Student: What surface does this antibody Fv cover?

Tutor: A mostly helical patch, with both hydrophobic and charged side chains, on a histidine kinase/HSP90-like ATPase domain-containing protein from Coriobacteriaceae. Every structure and binding outcome here is a computer prediction, not a measurement.

Student: The target is: MTNSCPVCLTVQADPSFARLVRMTASNVAMLSSMSVDRIEDIRMAAEEAFIYACSTEPGADLSISFDVDSEHVGMTFELGDVAFAEPSEEDPTSAYVDLILGAVCDSYEKREDPATLVLMLKADV

The starting binder is: VH: QVQLVQSGAEVKKPGSSVKVSCKASGYVSKLEIISWVRQAPGQGLEWIGGIAEDAGETNYNAKFQGRVTITVDKSTTTAYMELSSLRSEDTAVYFCARQNLLPKIYGMDVWGQGTTVTVSS VL: DIQMTQSPSSLSASVGDRVTITCKASQSVFDRLAWYQQKPGKAPKFLIYAYGNLGSGVPDRFSGSGSGTDFTLTISSLQPEDFATYFCQQGYSPRLTFGQGTKLEIK

The two are predicted to dock like this:
């Protein structure tokens, strides 16, 4: 198995690209057997992860890898040399990203070194 | 159509507690937060806290941390807000509201009718 | 916490006028801003969310604009039922905060 990426997107971590990221995720999801509602979940997950990346490394180059087959969509956001902020009583802002991604993704993983968000969504019944 | 129906008005003495209920009817989406907002007479809106209904996670306004407890009973689709150590400045109308995080609604699109709580000695 | 500041605190206008209310956040809230209308003795009514999308049943004379820190609610031609208090609210942080309100009165 070669190290391949059917769709890879590199953009600056700038909120003005959120529409491009959202549209790319939507179009990738159409290659799967996802329902309309699951395509919306994929769009939401992609945008939420991207906005989080924008808040974490403003202006940095952000690599987004999409993996798709008939039953799954995978999305990998490489955030670079940052640490994931933990929600706290002083600043709970990241709690939304964890809540939303935890609810809509079948798996959601934060990897370190380098900081990476790995999302997987299965087709709905 | 979601509707939120709150418990009736309360008159309380300083130092006591009040527990307001908020029953949801109609369908409930998978990523909802029930939030509590109060409004003192002639004043603006003040967010107290909220609970992610499915996950049970709570977030509170720091002003109320330690005095407020928000819970949900999934079997009856009823949220509760309990405010302890009441003072006269806690006199307000207390609203529950649904915050729907999907699709991209980060506001409160459904509100209860409000519950008047009067704290007087 | 993210502070939301509305301007003006109150204004007087006539039926048919165009009205603009502004809301400023102490930090970027991106597009996660909502507007509410409240009449005396009633619960707030959801008007506008993210990037000016109208809530269900909201007339198209209401519009919202802005992103980041500076937001505007516009009513293009006031109707008698529009005299109310208007609030903005950020939903970027899970600790929600409201602007102080803008009371819109009949001139």
């Amino acid at each position: 198995m070669t190290n391949s990426c059917p769709v890879c997107l590199t953009v600056q971590a700038d909120p003005s690209f959120a529409r491009l990221v959202r549209m790319t995720a939507s179009n990738v999801a159409m290659l799967s057997s996802m329902s309309v509602d699951r395509i919306e979940d994929i769009r939401m997950a992609a945008e939420e992860a991207f906005i989080y990346a924008c808040s974490t490394e403003p202006g940095a180059d952000l690599s987004i890898s999409f993996d798709v087959d008939s039953e799954h969509v995978g999305m990998t956001f490489e955030l670079g040399d940052v640490a994931f902020a933990e929600p706290s009583e002083e600043d709970p802002t990241s709690a939304y990203v964890d809540l939303i991604l935890g609810a809509v993704c079948d798996s959601y993983e934060k990897r370190e070194d380098p900081a990476t968000l790995v999302l997987m969504l299965k087709a709905d019944v | 159509q979601v509707q939120l129906v709150q418990s009736g008005a309360e008159v309380k003495k300083p130092g006591s507690s009040v527990k307001v209920s908020c029953k949801a009817s109609g369908y409930v989406s998978k990523l909802e937060i029930i939030s509590w907002v109060r409004q003192a007479p002639g004043q603006g809106l003040e967010w107290i806290g909220g609970i992610a209904e499915d996950a049970g996670e709570t977030n509170y306004n720091a002003k109320f941390q330690g005095r407020v407890t928000i819970t949900v009973d999934k079997s009856t689709t009823t949220a509760y807000m309990e405010l302890s150590s009441l003072r006269s400045e806690d006199t307000a109308v207390y609203f529950c509201a649904r915050q729907n995080l999907l699709p991209k609604i980060y506001g409160m699109d459904v509100w209860g009718q409000g519950t008047t709580v009067t704290v007087s000695s | 916490d993210i502070q939301m500041t509305q301007s003006p605190s109150s204004l007087s206008a006539s039926v048919g006028d165009r009205v603009t209310i502004t809301c400023k956040a102490s930090q970027s809230v991106f597009d996660r801003l909502a507007w509410y209308q409240q009449k005396p003795g009633k619960a707030p009514k959801f008007l506008i969310y993210a990037y000016g999308n109208l809530g269900s049943g909201v007339p198209d004379r209401f519009s919202g604009s802005g992103s980041g820190t500076d937001f505007t609610l516009t009513i293009s031609s006031l109707q008698p039922e529009d005299f109310a208090t208007y609030f903005c609210q950020q939903g970027y942080s899970p600790r929600l905060t409201f602007g102080q309100g803008t009371k819109l009165e009949i001139k």

Tutor: Numbering is sequential along each chain. HC and LC mark the binder's heavy and light chains; unmarked residues are the target's.

Student: What comes of the first trial, HC Glu57→Asp/HC Leu101→Ile/HC Lys104→Val?

Tutor: A large predicted reduction in binding. Originally, HC Leu101 rests against Tyr96 and Ile100, and HC Lys104 forms a salt bridge with Glu47. Valine cannot keep that bridge, but the variant has no reliable pose to show which replacement matters.

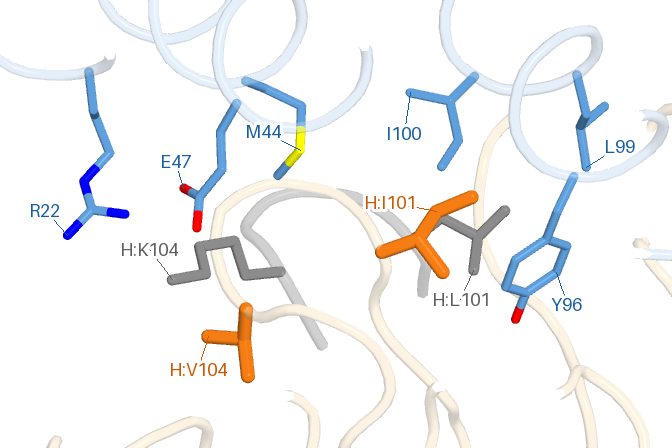
HC Leu101→Ile/HC Lys104→Val, old side chains gray and new orange, with target Glu47, Tyr96 and Ile100 in blue. In every panel, a dashed line is a polar contact in that particular model; the text goes by what most predictions agree on, which may be fewer bonds.

Student: Is HC Gln99→Arg/HC Leu101→Asn/LC Phe30→Tyr/LC Tyr92→Arg worth it?

Tutor: Probably not; binding is predicted to fall sharply. HC Gln99 starts with a hydrogen bond to Tyr96, and LC Phe30 lies against Pro15 and Ile51. The new contacts are uncertain, but added polarity may suit these largely hydrophobic spots poorly.

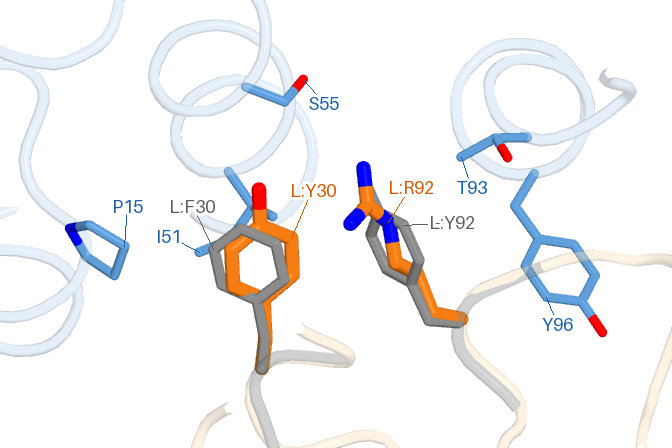
LC Phe30→Tyr/LC Tyr92→Arg overlaid on the earlier pose, with target Pro15, Ile51 and Thr93.

Student: Would HC Ile33→Met alone make a poorer binder?

Tutor: Yes, a far poorer one, by prediction. This CDR-H1 isoleucine only grazes Tyr96, and the variant cannot be placed confidently, so contacts don't explain the drop.

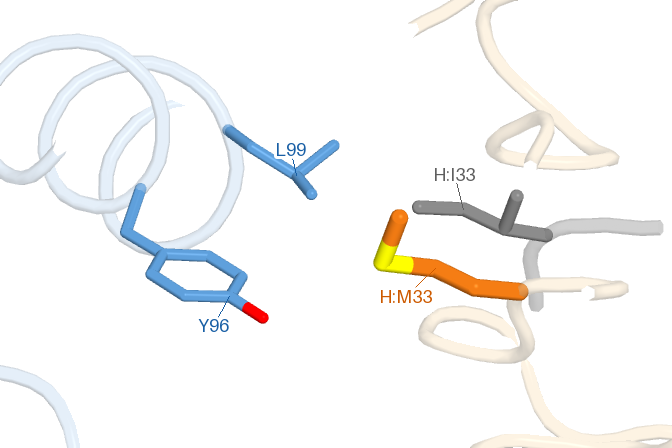
HC Ile33→Met with target Tyr96 and Leu99.

Student: How does HC Ala55→Ile/LC Tyr92→Leu/LC Pro94→Thr compare with the current lead?

Tutor: Roughly level in predicted binding, so it isn't kept. HC Ile55 reaches Leu99 better than alanine, while LC Leu92 loosens contact with Thr93. LC Thr94 keeps Tyr96 but trades Pro92 and Thr93 for Ala95. Gains and losses may cancel.

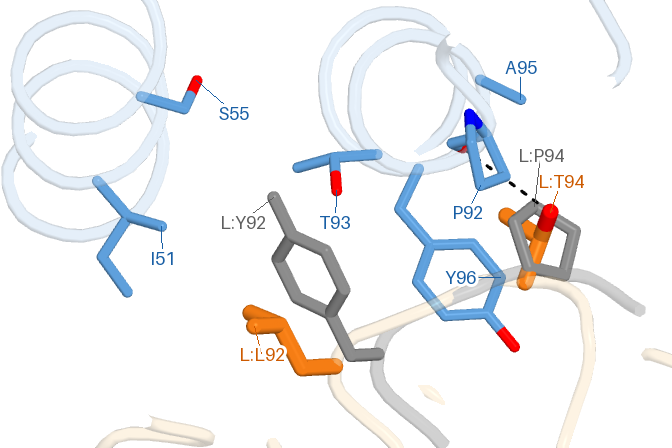
LC Tyr92→Leu/LC Pro94→Thr with target Pro92, Thr93, Ala95 and Tyr96.

Student: Which way, if any, would LC Phe30→Gly/LC Tyr92→Ser/LC Pro94→Trp move binding?

Tutor: Steeply downward, the prediction says, with no dependable pose. Two aromatic contacts are stripped away, and tryptophan may be too bulky where LC Pro94 nestles against Pro92, Thr93 and Tyr96.

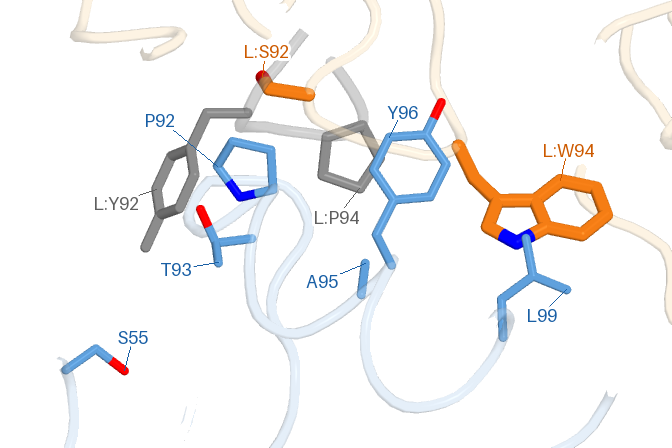
LC Tyr92→Ser/LC Pro94→Trp with target Pro92, Thr93 and Tyr96.

Student: Is binding preserved, improved or reduced after HC Leu31→Tyr/HC Glu57→Val/HC Leu101→His/LC Ser93→Thr?

Tutor: Greatly reduced, as modelled. The two leucines together cover Tyr96, Leu99, Ile100 and Ala103. More polar rings may fit that hydrophobic helix face badly, though their placement is unresolved.

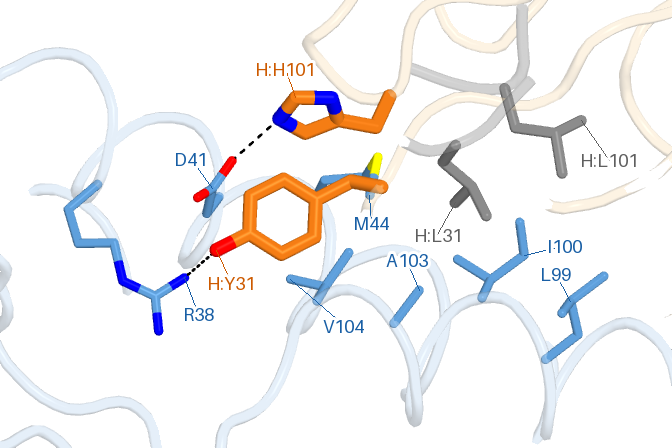
HC Leu31→Tyr/HC Leu101→His with target Leu99, Ile100 and Ala103.

Student: What's the outcome of HC Glu57→Leu?

Tutor: A predicted improvement, and it becomes the current lead. The CDR-H2 glutamate merely brushes Leu99, whereas leucine settles against Tyr96, and HC Ala55 now meets Leu99. Nonpolar contact seems to outweigh the loss of HC Gln99's hydrogen bond to Tyr96.

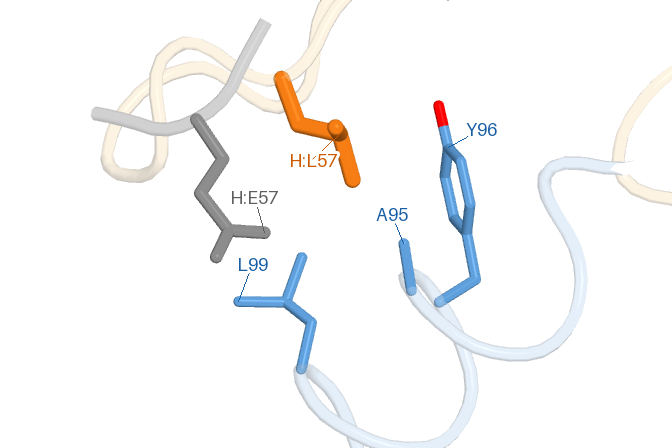
HC Glu57→Leu with target Ala95, Tyr96 and Leu99.

Student: Is HC Val28→Ile/HC Ala52→Ile/LC Gly91→Asn/LC Tyr92→Leu worth making?

Tutor: Probably, yes. A gain is predicted, and all four carry forward. HC Ile52 presses on Tyr96 and Leu99, where alanine hardly reaches the target. LC Leu92 keeps the Ile51 contact tyrosine has by now, and the other two make no lasting contact. Better filling beside Tyr96 is plausible, but no replacement is isolated.

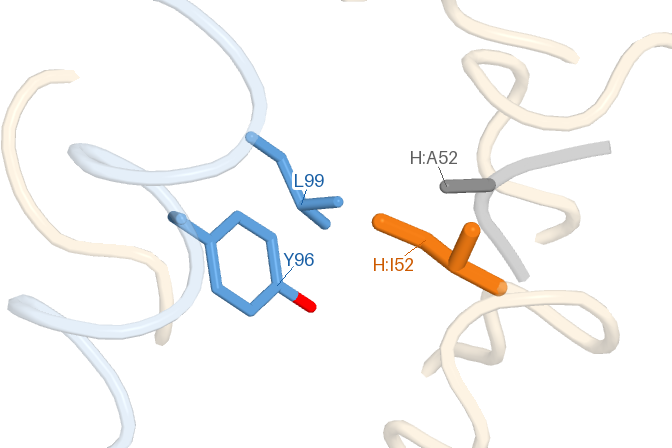
HC Ala52→Ile with target Tyr96 and Leu99.

Student: Suppose HC Glu32→Asp were present. Would the binder be poorer?

Tutor: Yes, it is expected to be. Neither side chain steadily touches the target, though HC Leu57 loses a contact with Ala95. The effect may be indirect, perhaps through loop shape.

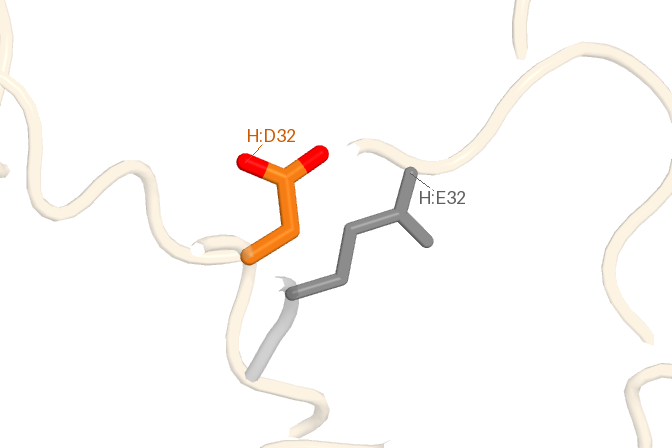
HC Glu32→Asp, with no target residue close enough to draw.

Student: How does HC Ala55→Ile/LC Asp31→Glu stack up?

Tutor: Ahead in predicted binding, so both are kept. LC Asp31 sits near the like-charged Glu47; the longer glutamate makes a salt bridge with Arg22 instead. HC Ile55 loses alanine's Leu99 contact here, while HC Asn59 gains a hydrogen bond to Tyr96. Better charge pairing may contribute, though the replacements come together.

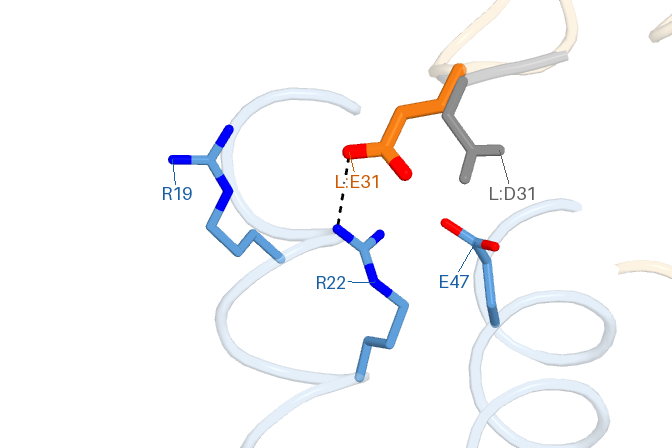
LC Asp31→Glu with target Arg19, Arg22 and Glu47.

Student: In what direction would HC Ile33→Leu/LC Phe30→Pro/LC Arg95→Leu move binding?

Tutor: Far downward, as computed. LC Phe30 spans Pro15, Ala18, Phe50, Ile51 and Cys54; proline retains only Pro15. LC Leu95 gives up arginine's hydrogen bond to the Glu89 backbone, while HC Leu33 still meets Tyr96. The light-chain losses look the likelier cause.

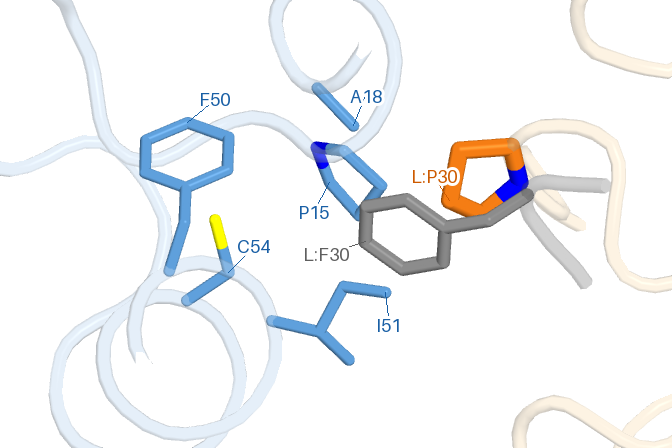
LC Phe30→Pro with target Pro15, Ala18, Phe50, Ile51 and Cys54.

Student: Does HC Pro103→Ser preserve, improve or reduce binding?

Tutor: Predicted binding is preserved, and the current lead stays. Serine largely gives up proline's contacts with Met44 and Ile100. HC Leu102 takes over Ile100 and Ala103 from HC Leu31, which may compensate.

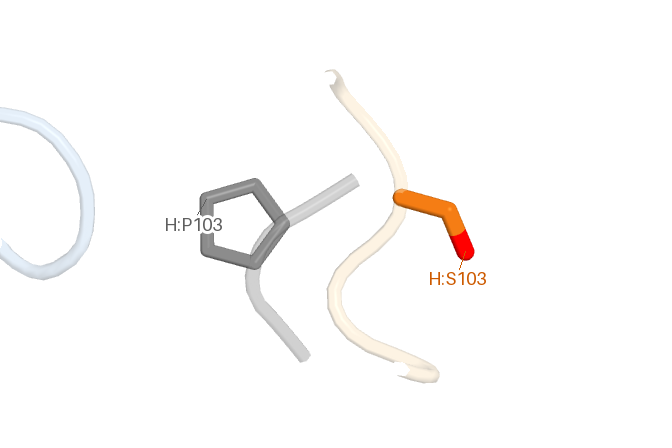
HC Pro103→Ser, with the old binder overlaid on the new pose and no target residue close enough to draw.

Student: What results from HC Lys104→Met/LC Arg32→Leu/LC Tyr51→Asp?

Tutor: A large predicted reduction. In the current lead, HC Lys104 lies against Met44, LC Arg32 pairs with Glu48, and LC Tyr51 skims Arg22. Losing the salt bridge could matter, but no trustworthy pose supports an explanation.

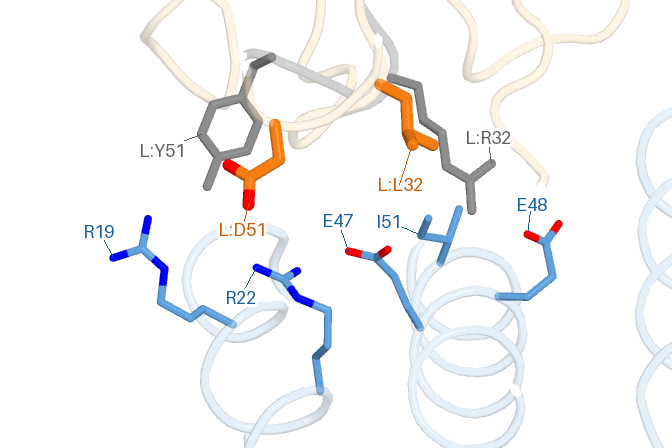
LC Arg32→Leu/LC Tyr51→Asp overlaid on the earlier pose, with target Arg22, Glu47 and Glu48.

Student: Is HC Ile33→Val/HC Pro103→Ser/LC Tyr51→Ala worthwhile?

Tutor: Probably, yes; binding is predicted to rise, and all three are kept. HC Val33 lets go of Tyr96, LC Ala51 leaves Arg22, and HC Leu102 again takes over Ile100 and Ala103. Serine alone is neutral, so the other replacements presumably matter, alone or in combination. The contacts don't explain the gain.

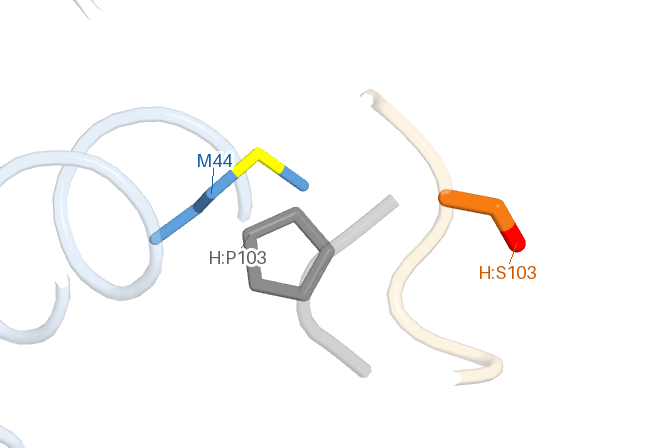
HC Pro103→Ser with target Met44, the old binder overlaid on the new pose.

Student: Would HC Ile52→Tyr/HC Lys104→Ile give a poorer binder?

Tutor: Yes, a much poorer one in the prediction. HC Tyr52 meets Leu99 where isoleucine meets Tyr96, and HC Ile104, like lysine, only skims the target. HC Leu102 loses Ile100 and Ala103. Despite new contacts elsewhere, the fit along that helix may suffer.

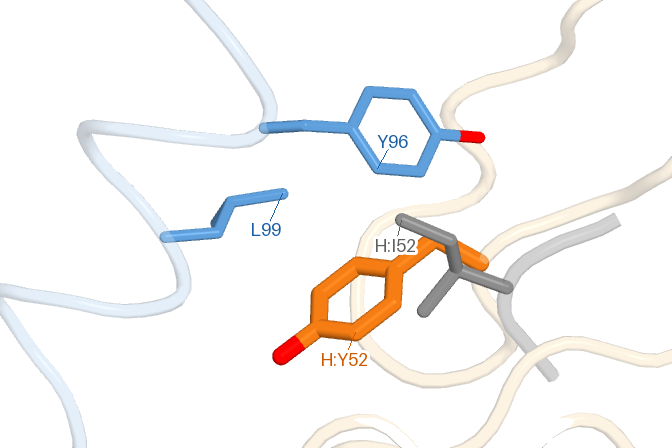
HC Ile52→Tyr with target Tyr96 and Leu99.

Student: Where does LC Phe30→Ile/LC Arg32→Tyr stand against the current lead?

Tutor: Behind it in predicted binding. LC Ile30 misses Phe50 and Cys54. LC Tyr32 exchanges salt bridges with Glu47 and Glu48 for a hydrogen bond to Glu47 and contact with Ile51. HC Lys104 picks up Glu48, apparently without making up the difference.

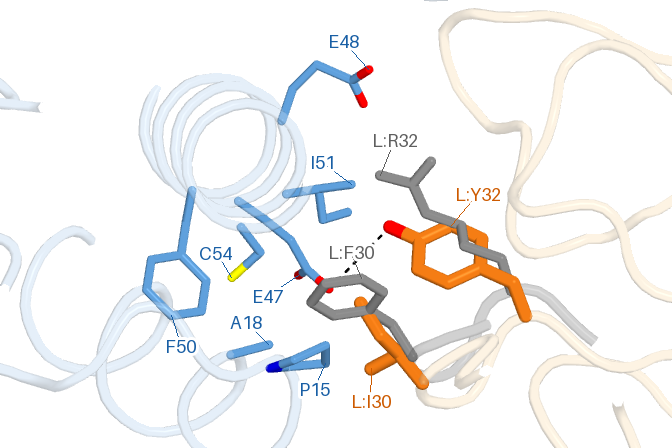
LC Phe30→Ile/LC Arg32→Tyr with target Glu47, Glu48, Phe50, Ile51 and Cys54.

Student: Which design is best overall?

Tutor: The current lead, predicted to bind far better than the start. It carries HC Val28→Ile/HC Ile33→Val/HC Ala52→Ile/HC Ala55→Ile/HC Glu57→Leu/HC Pro103→Ser and LC Asp31→Glu/LC Tyr51→Ala/LC Gly91→Asn/LC Tyr92→Leu.

Its sequence is: VH: QVQLVQSGAEVKKPGSSVKVSCKASGYISKLEVISWVRQAPGQGLEWIGGIIEDIGLTNYNAKFQGRVTITVDKSTTTAYMELSSLRSEDTAVYFCARQNLLSKIYGMDVWGQGTTVTVSS VL: DIQMTQSPSSLSASVGDRVTITCKASQSVFERLAWYQQKPGKAPKFLIYAAGNLGSGVPDRFSGSGSGTDFTLTISSLQPEDFATYFCQQNLSPRLTFGQGTKLEIK

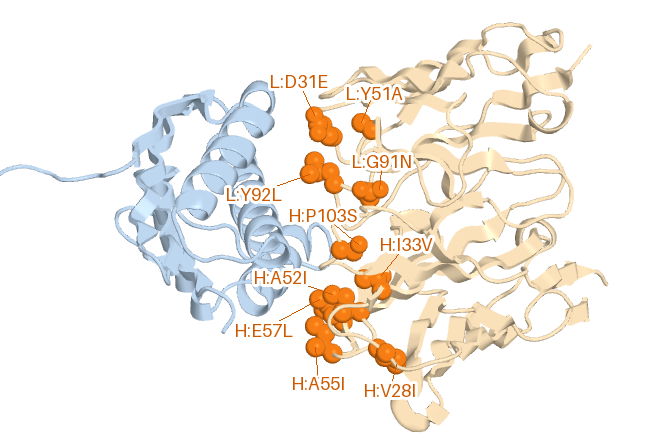
The whole final complex, target pale blue and binder pale orange, with side chains that differ from the start as orange spheres.

Student: So what does this target want from a binder?

Tutor: The predictions favor aliphatic side chains along its hydrophobic helix face: HC Ile52, HC Leu57 and HC Leu101 on Tyr96, HC Leu31 and HC Ile55 on Leu99, and HC Leu102 on Ile100 and Ala103. They also favor an aromatic LC Phe30 reaching from Pro15 to Cys54, a compact LC Pro94 by Thr93, and LC Arg95 bonding to the Glu89 backbone. Charges are best matched, with LC Glu31 facing Arg19 and Arg22, and LC Arg32 facing Glu47 and Glu48.

They disfavor methionine at HC 33 and aspartate at HC 32. Less certainly, since these come in combinations, they disfavor polar residues at HC 101, tyrosine at HC 31 or HC 52, shrinking LC Phe30 and removing the charge of LC Arg32.